# Designing a minibinder against a marine sortase

A tyrosine on one of the target's strands lies under the binder's only tryptophan. Beside it, a valine-rich target strand pairs with the binder's third strand, so the interface combines side-chain packing with backbone hydrogen bonds. The target is a marine proteobacterial sortase from Gammaproteobacteria, and the minibinder has 92 residues.

Target sequence: MLRALILVLIITGVWQLTSGSWIWVKAMLAQRLLEYSWQQLHLSKTPQKPWPWADTYATARLRVPSLEVDQIVLAGDSGRTLAFGPGHNSGSASPGTAGLSIISGHRDTHFRFLQMLEIGHHIQLHTKEGSANYQVSRVEVVDSSQTSIADRSEDPGLLLVTCYPFDSIAGGGPLRYLVWADGVDHLNSKPPNKLL

Starting binder: QPRTKRISQSPDGTTRTLTIDALPLDDARRIWRALLRMHAELAAKYPGVSLRASIEPDGDGRGPTTRFEFNSDDPAANAAADAYFRRLARSV

Structure prediction before any mutation:
């Protein structure tokens, strides 16, 4: 009786530890495959799926040095994509190019750091074309049910979006937290100037 | 340091704006929490309300300018927001 109970408890404990470890291993593997997808994009200049059946790929790398943020940005901003990392809105300008590039992320995971961004903080976006630098120029909270992002008269270069407030456990609220950043180097290049 | 505080209304009466110059970021974040409560209260009563809160740099170096915009087609919702903005402005 006692030996059987002890054995059941040991088997149950091993099963639980193995299950938790396997979930953690899968998460680590997914991040390594996303890192590989980014490295291949950077080296080969062509998008590479992180695994054969993925419906997304790495398109940029987002860094915020003052906050020690370094995250891989994925193509598309569907709910499935945002589970793995920040997602680039496919209807906006490609990351690092002219126009407004829009990147979304979950407030409780990848984009939790947005609440720490302040005007003047630097944001770096690394793409297959090189690096683009931005500086935070405006922080906003808007009601997304009544506000169009396209109503902006300015074209600030980069927009980071997440749900608001950050401390709410309820999903699906109408408020969005917006961080606007203006390009400082990525779009200020004239045509190649061989005069050095 | 005295802060300049302004409450204004758009010509068509649909937008109320509270502007506070040189508001420290910690105070601005406290006010944003109060605006969340105002937005929830007004959205429960009136359809079609929206809120925009922004923090922008001030070129004179006195600190950032904080702006709160409330938009609604309903005159009663705008009057309620105005009353809330006046109470909020007194608290800073």
């Amino acid at each position: 009786m006692l030996r059987a109970l002890i054995l059941v408890l040991i088997i149950t404990g091993v099963w639980q530890l193995t299950s938790g470890s396997w979930i953690w291993v899968k998460a680590m593997l997914a991040q390594r495959l996303l890192e590989y997808s980014w490295q291949q994009l950077h080296l080969s200049k062509t998008p590479q799926k992180p695994w054969p059946w993925a419906d997304t790929y790495a398109t940029a790398r987002l860094r915020v040095p003052s906050l020690e943020v370094d995250q891989i940005v994925l193509a598309g901003d569907s709910g499935r994509t945002l589970a793995f990392g920040p997602g680039h809105n496919s209807g906006s300008a490609s990351p690092g190019t002219a126009g407004l590039s829009i990147i979304s992320g979950h407030r409780d995971t990848h984009f939790r750091f947005l609440q720490m961004l302040e005007i003047g903080h630097h944001i770096q976006l690394h793409t297959k074309e090189g690096s683009a630098n931005y500086q935070v120029s405006r922080v906003e909270v808007v009601d997304s049910s009544q506000t169009s992002i396209a109503d902006r008269s300015e074209d600030p270069g980069l927009l980071l979006v997440t749900c608001y407030p950050f401390d709410s456990i309820a999903g699906g609220g109408p408020l969005r937290y917006l961080v606007w950043a203006d390009g400082v180097d990525h779009l200020n290049s004239k045509p190649p100037n061989k005069l050095l | 340091q005295p802060r300049t505080k302004r409450i204004s209304q758009s010509p068509d009466g649909t937008t109320r704006t509270l502007t506070i110059d040189a508001l420290p970021l910690d105070d601005a974040r406290r006010i944003w929490r109060a605006l969340l409560r105002m937005h929830a209260e007004l959205a429960a009563k009136y359809p079609g309300v929206s809120l925009r809160a922004s923090i922008e740099p001030d070129g004179d170096g006195r600190g950032p300018t904080t702006r709160f915009e409330f938009n609604s087609d309903d005159p009663a919702a705008n009057a309620a927001a105005d009353a809330y903005f006046r109470r909020l402005a007194r608290s800073v």

All structures and effects here are computer predictions that no experiment has confirmed. Each mutant is built on and compared with the incumbent, the best design so far.

## The paired strand and its surroundings

The first mutation is I55V. In the binder's third strand, I55 rests against target I119 and shares a backbone hydrogen bond with target V139. The result is a large predicted gain, and this mutant becomes the incumbent. Valine keeps both contacts, while binder E56 loses its salt bridge to target R138. The contacts don't explain the gain, though the smaller side chain may let the strands settle together.

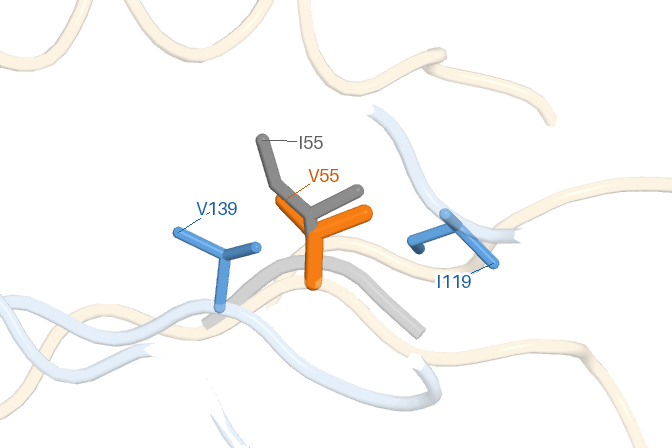
I55V beside target I119 and V139, with the old side chain gray, the new one orange and target residues blue. Here and below, any dashes link polar atoms that lie close in one sampled model; the text follows the consensus of the predictions, so the two can differ.

In L25E+E56F, the first helix gives up a leucine touching target E118 and V139, and the strand gives up a glutamate lying against target R138. Predicted binding is weaker. The pose shifts, and neither replacement holds a steady contact. Repulsion between E25 and E118 is plausible, but either mutation could be responsible.

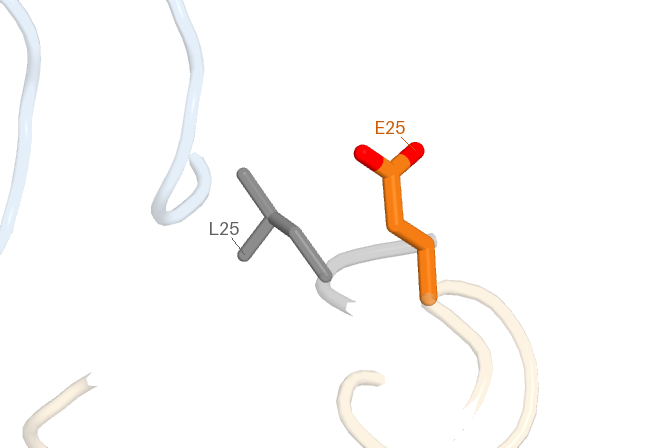
L25E, with the old binder laid onto the new pose and no target residue close enough to draw.

A53P+V55A changes two residues whose backbones bond to target V141 and V139, with V55 also touching I119. The modelled interaction gets much weaker, and the complex can no longer be placed reliably. Alanine may be too small at 55, or proline may disturb the strand.

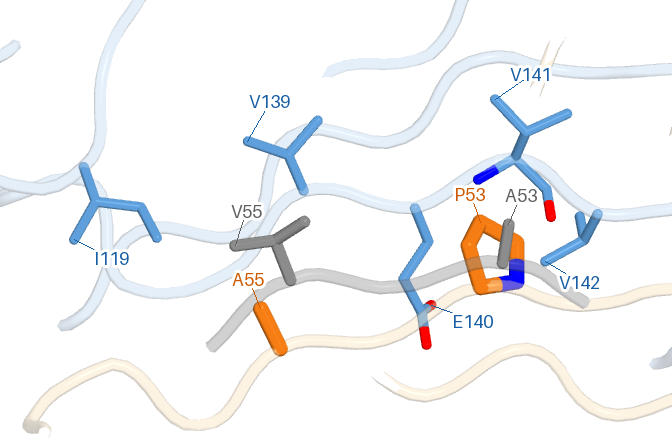
A53P+V55A laid onto the earlier pose, near target I119 and V139 through V142.

A53P+P57V+N78L again changes the partner of V141, along with a proline touching target I119 and a second-helix asparagine with no steady target contact. Predicted binding is stronger, and all three mutations carry forward.

In a shifted pose, P53 packs against V141 and keeps the backbone bond, presumably through its carbonyl. V57 still touches I119 and adds a backbone bond to target S137, plausibly because valine has the amide hydrogen that proline lacks. L78 stays off the interface, and E56 regains its salt bridge. Credit can't be assigned, but proline at 53 is tolerated here, which casts suspicion on V55A in the previous mutant.

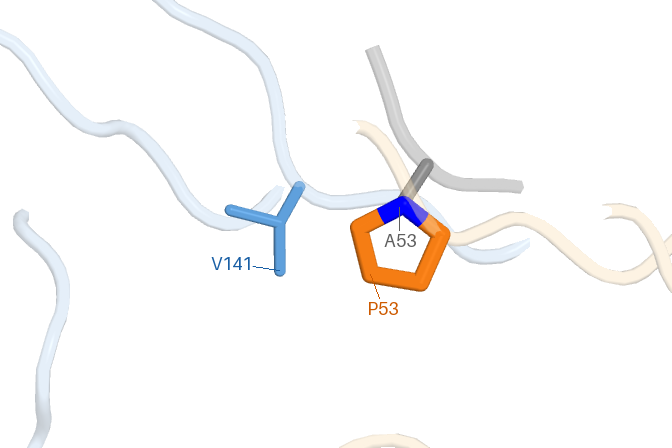
A53P next to target V141.

## Around the helices and the binder's fold

S8E alters a first-strand serine with no steady target contact. It brings a large predicted loss and leaves the binding pose uncertain. The contacts offer no explanation, though the new charge might disturb the binder's own fold.

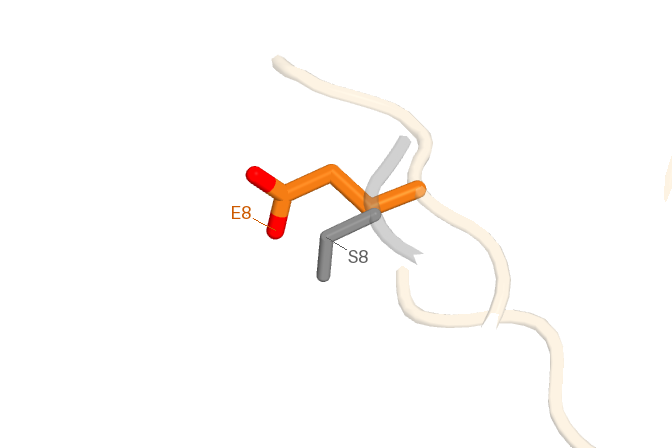
S8E laid onto the earlier pose, with no target residue close enough to draw.

L25Q+L36F+E56L replaces the helix leucines that touch target I119 (L25) and Y164 and Y177 (L36), plus the glutamate paired with R138. This is expected to hurt badly, and no dependable pose emerges. Added polarity at 25, bulk at 36 and lost charge at 56 could each contribute.

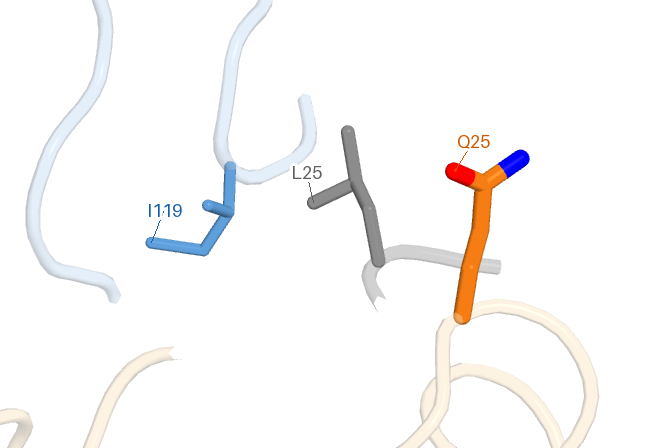
L25Q laid onto the earlier pose, near target I119.

In L51M+Y84E, the strand leucine only grazes target V141, and the second-helix tyrosine has no steady target contact. The pair is predicted to be helpful and joins the incumbent. M51 also just grazes V141 and E84 stays clear of the target, so the contacts leave this gain unexplained.

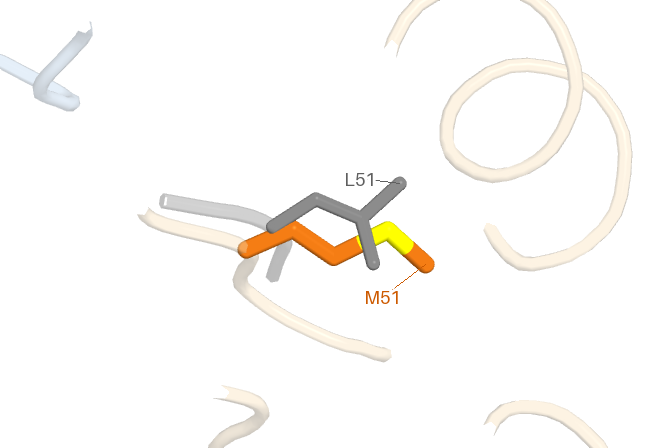
L51M, with no target residue close enough to draw.

## The charged strand face, the loops and the tyrosine patch

E56Y+G61A removes the salt bridge to R138 and a loop glycine that brushes target L195. Predicted binding is about the same, so the incumbent stays. Y56 lies against R138, A61 makes no steady contact, and binder R29 and L36 each lose an interaction. The salt bridge looks dispensable here, perhaps because an aromatic ring can also pair with arginine.

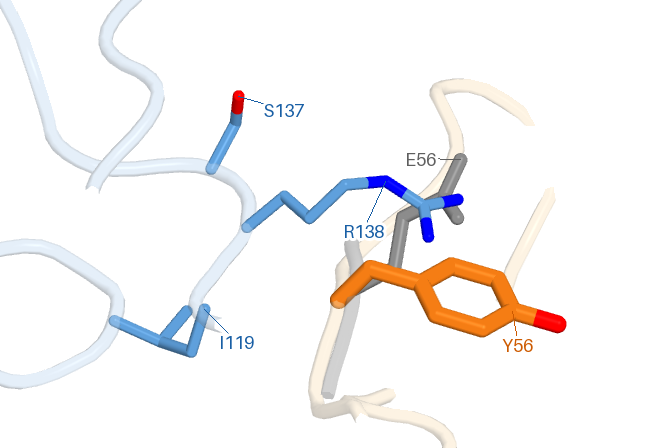
E56Y near target I119, S137 and R138.

L36H+E56A changes the leucine against Y164 and Y177 along with that same glutamate. The modelled interaction gets weaker. H36 touches both tyrosines and adds hydrogen bonds to Y164, while A56 touches R138 without a salt bridge. Burying a polar ring may cost more than its bonds repay, although E56A could also account for the loss.

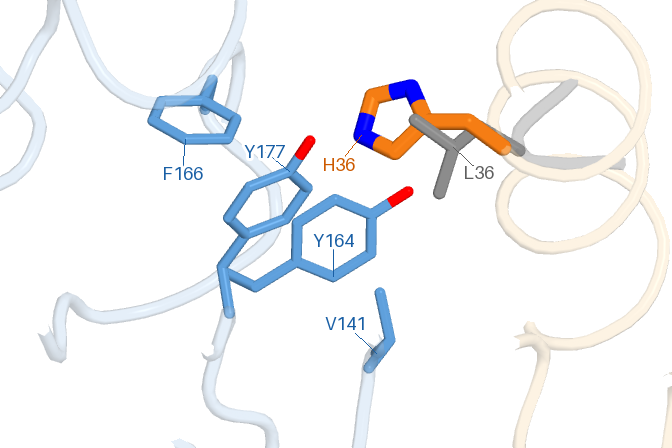
L36H among target V141, Y164, F166 and Y177.

Y46F takes the hydroxyl off a loop residue with no steady target contact. It is predicted to be harmless, but offers no gain and isn't kept. F46 likewise stays off the target.

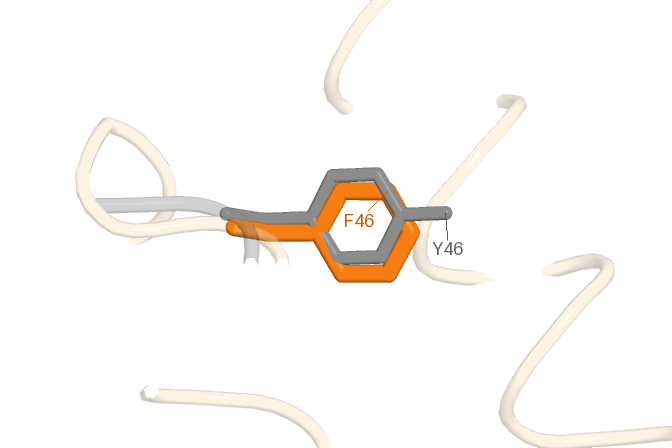
Y46F, with no target residue close enough to draw.

R52Y+R62F replaces two binder arginines. R52 forms a salt bridge with target E140, touches V142 and sits near the like charge of R138, while R62 brushes L195. Predicted binding hardly moves. Y52 rests on V142 and D143, F62 has no steady contact, and binder S50 loses its hydrogen bond to target Q146. Giving up an attraction and a repulsion together may roughly balance.

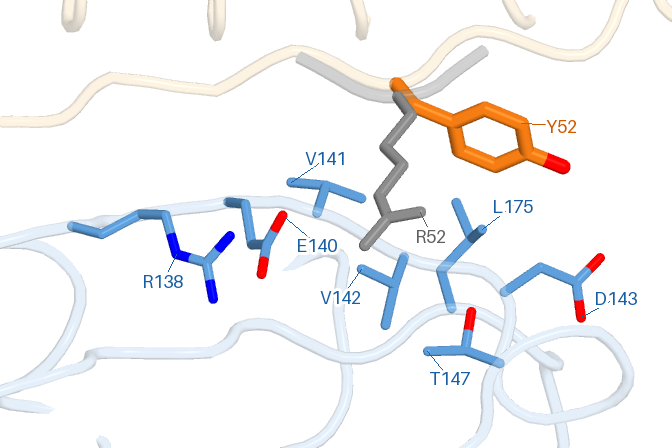
R52Y near target R138, E140, V142 and D143.

V57P+G61T restores the proline where valine touches I119 and bonds to S137, and changes the glycine near L195. The outcome is a predicted loss. P57 now touches R138 and has neither of valine's contacts, while T61 grazes target K194. That fits a need for a backbone amide at 57, though G61T is not ruled out.

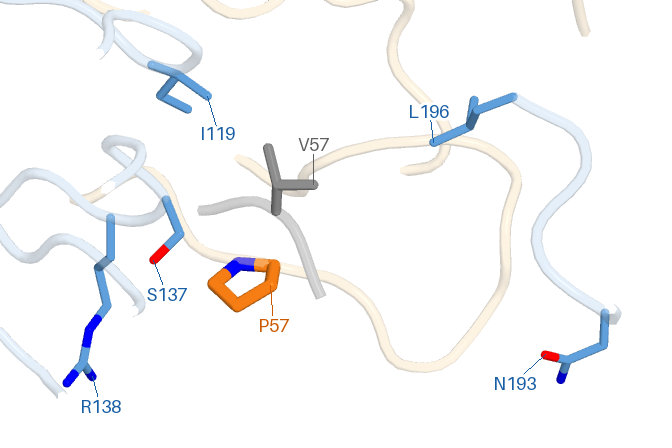
V57P near target I119, S137 and R138.

S54G removes a strand side chain lying against target E140. The modelled interaction is essentially unchanged. Glycine only skims V139 and E140, and the bond from S50 to Q146 disappears, suggesting that neither that bond nor the serine side chain at 54 contributes much.

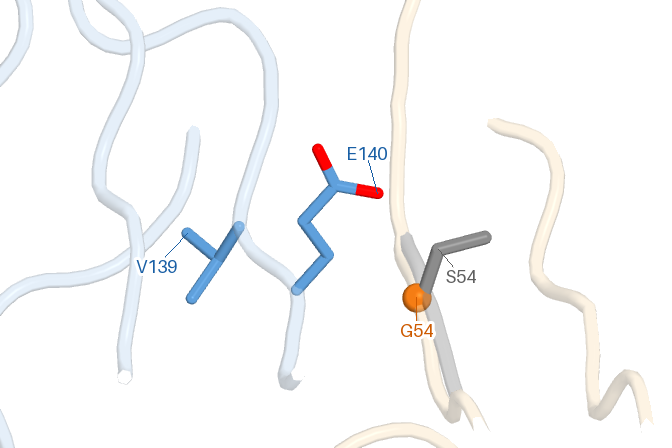
S54G beside target V139 and E140.

R52W changes the arginine between E140, V142 and R138 on its own. It is expected neither to help nor to hurt. Tryptophan keeps the V142 contact, and binder R67 now approaches R138. As with tyrosine, a large aromatic side chain seems an adequate substitute for the charge.

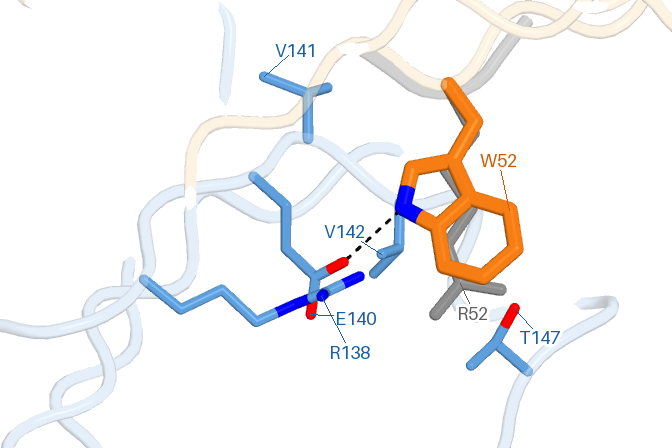
R52W near target R138, E140 and V142.

## Where helix and strand meet the target together

W32S+R52I+V57S alters three contact residues. Helix residue W32 covers target V139, E140 and Y177 and hydrogen bonds to Y177, R52 pairs with E140, and V57 meets I119 and S137. Predicted binding is far weaker. S32 has no steady contact, I52 merely grazes V141, and S57 keeps its backbone bond but leaves I119. Losing the broad tryptophan surface is a likely cause, but the three effects aren't separated.

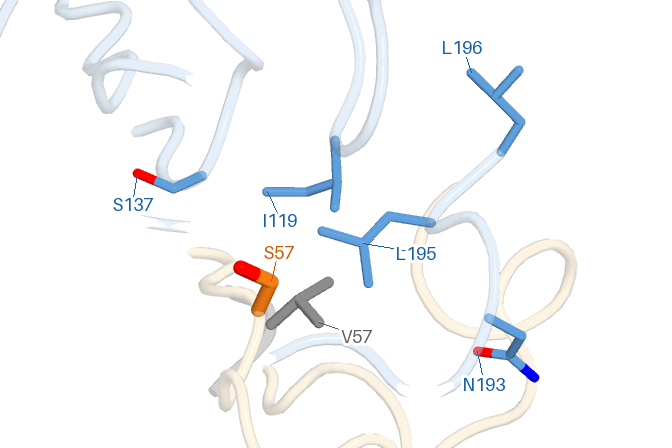
V57S near target I119, S137 and N193.

R29L replaces a helix arginine that forms a salt bridge with target E118 and a hydrogen bond to the backbone of I119. This single mutation is predicted to be harmful. Leucine still touches E118 but can make neither polar interaction. W32 also loses its bond to Y177, and L36 its contact there, so R29 probably helps position the helix.

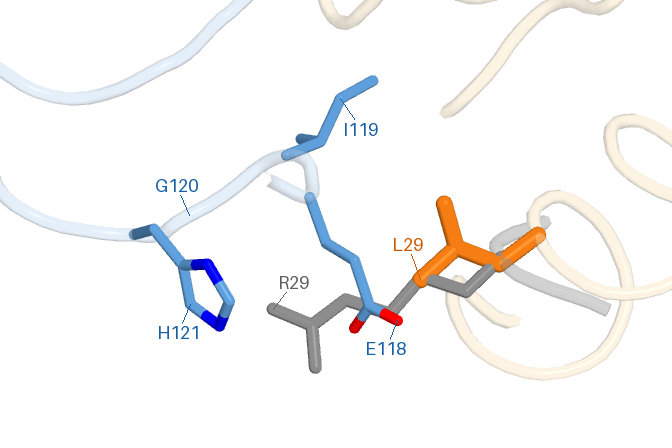
R29L beside target E118, I119, G120 and H121.

V57M lengthens the residue that touches I119 and bonds to S137. There is no clear predicted gain or loss. Methionine keeps both interactions and also packs against S137, suggesting room for a longer nonpolar side chain so long as the backbone bond survives.

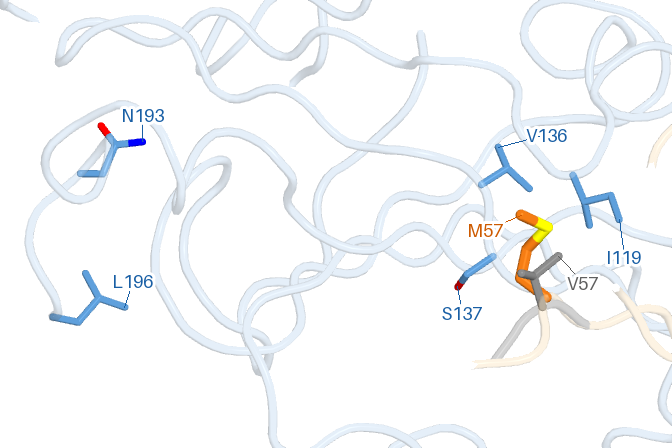
V57M near target I119, V136 and S137.

R33V+R52Y+V55F removes the salt bridges from helix residue R33 to E118 and from R52 to E140, and enlarges the valine against I119 and V139. A large predicted loss follows. V33 makes no steady contact, Y52 touches V142 and D143, and F55 keeps valine's contacts, while W32 loses its bond to Y177. Since R52Y was tolerated earlier, crowding at 55 or the lost charge at 33 is the likelier cause.

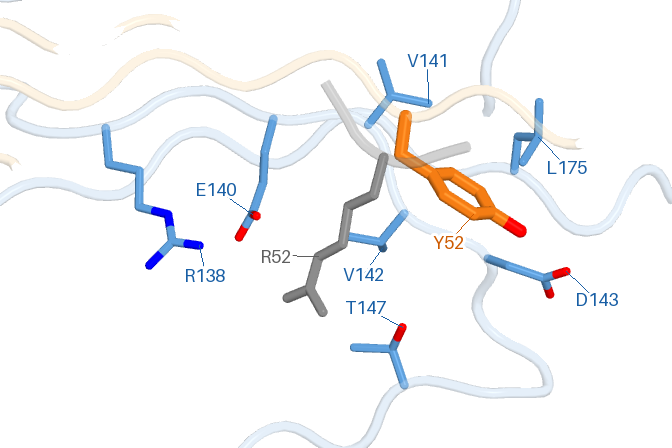
R52Y near target R138, E140, V142 and D143.

## What this target wants

The best design is the incumbent carrying L51M+A53P+I55V+P57V+N78L+Y84E. Its modelled interface is confident, and its predicted binding is much stronger than that of the starting binder.

Final binder: QPRTKRISQSPDGTTRTLTIDALPLDDARRIWRALLRMHAELAAKYPGVSMRPSVEVDGDGRGPTTRFEFNSDDPAALAAADAEFRRLARSV

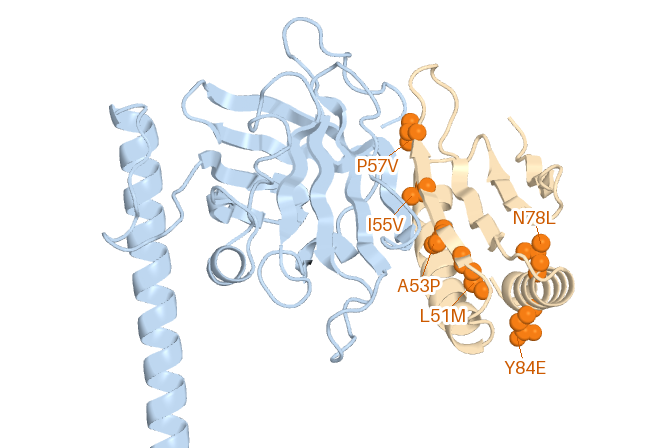
The final complex, with the target pale blue, the binder pale orange and side chains that differ from the start as orange spheres.

The predictions favor a binder strand whose positions 53, 55 and 57 form backbone bonds with target V141, V139 and S137. Valine is the best residue tried at 55: it beats isoleucine directly, while alanine and phenylalanine appear only in losing combinations. Proline fits at 53, but 57 seems to want a nonpolar residue with a backbone amide, such as valine or methionine. Positions 52 and 56 accept some aromatic replacements for their charges, and 54 tolerates glycine.

On the helix, the predictions favor arginine at 29, facing target E118 and the I119 backbone. With less certainty, since they were only changed in combinations, they also favor R33 near E118, W32 over V139 and Y177, and leucines at 25 and 36 against I119 and the two tyrosines. Avoid stripping the helix arginines, making these packing positions polar, or placing glutamate at binder position 8, which is predicted to do harm even from outside the interface.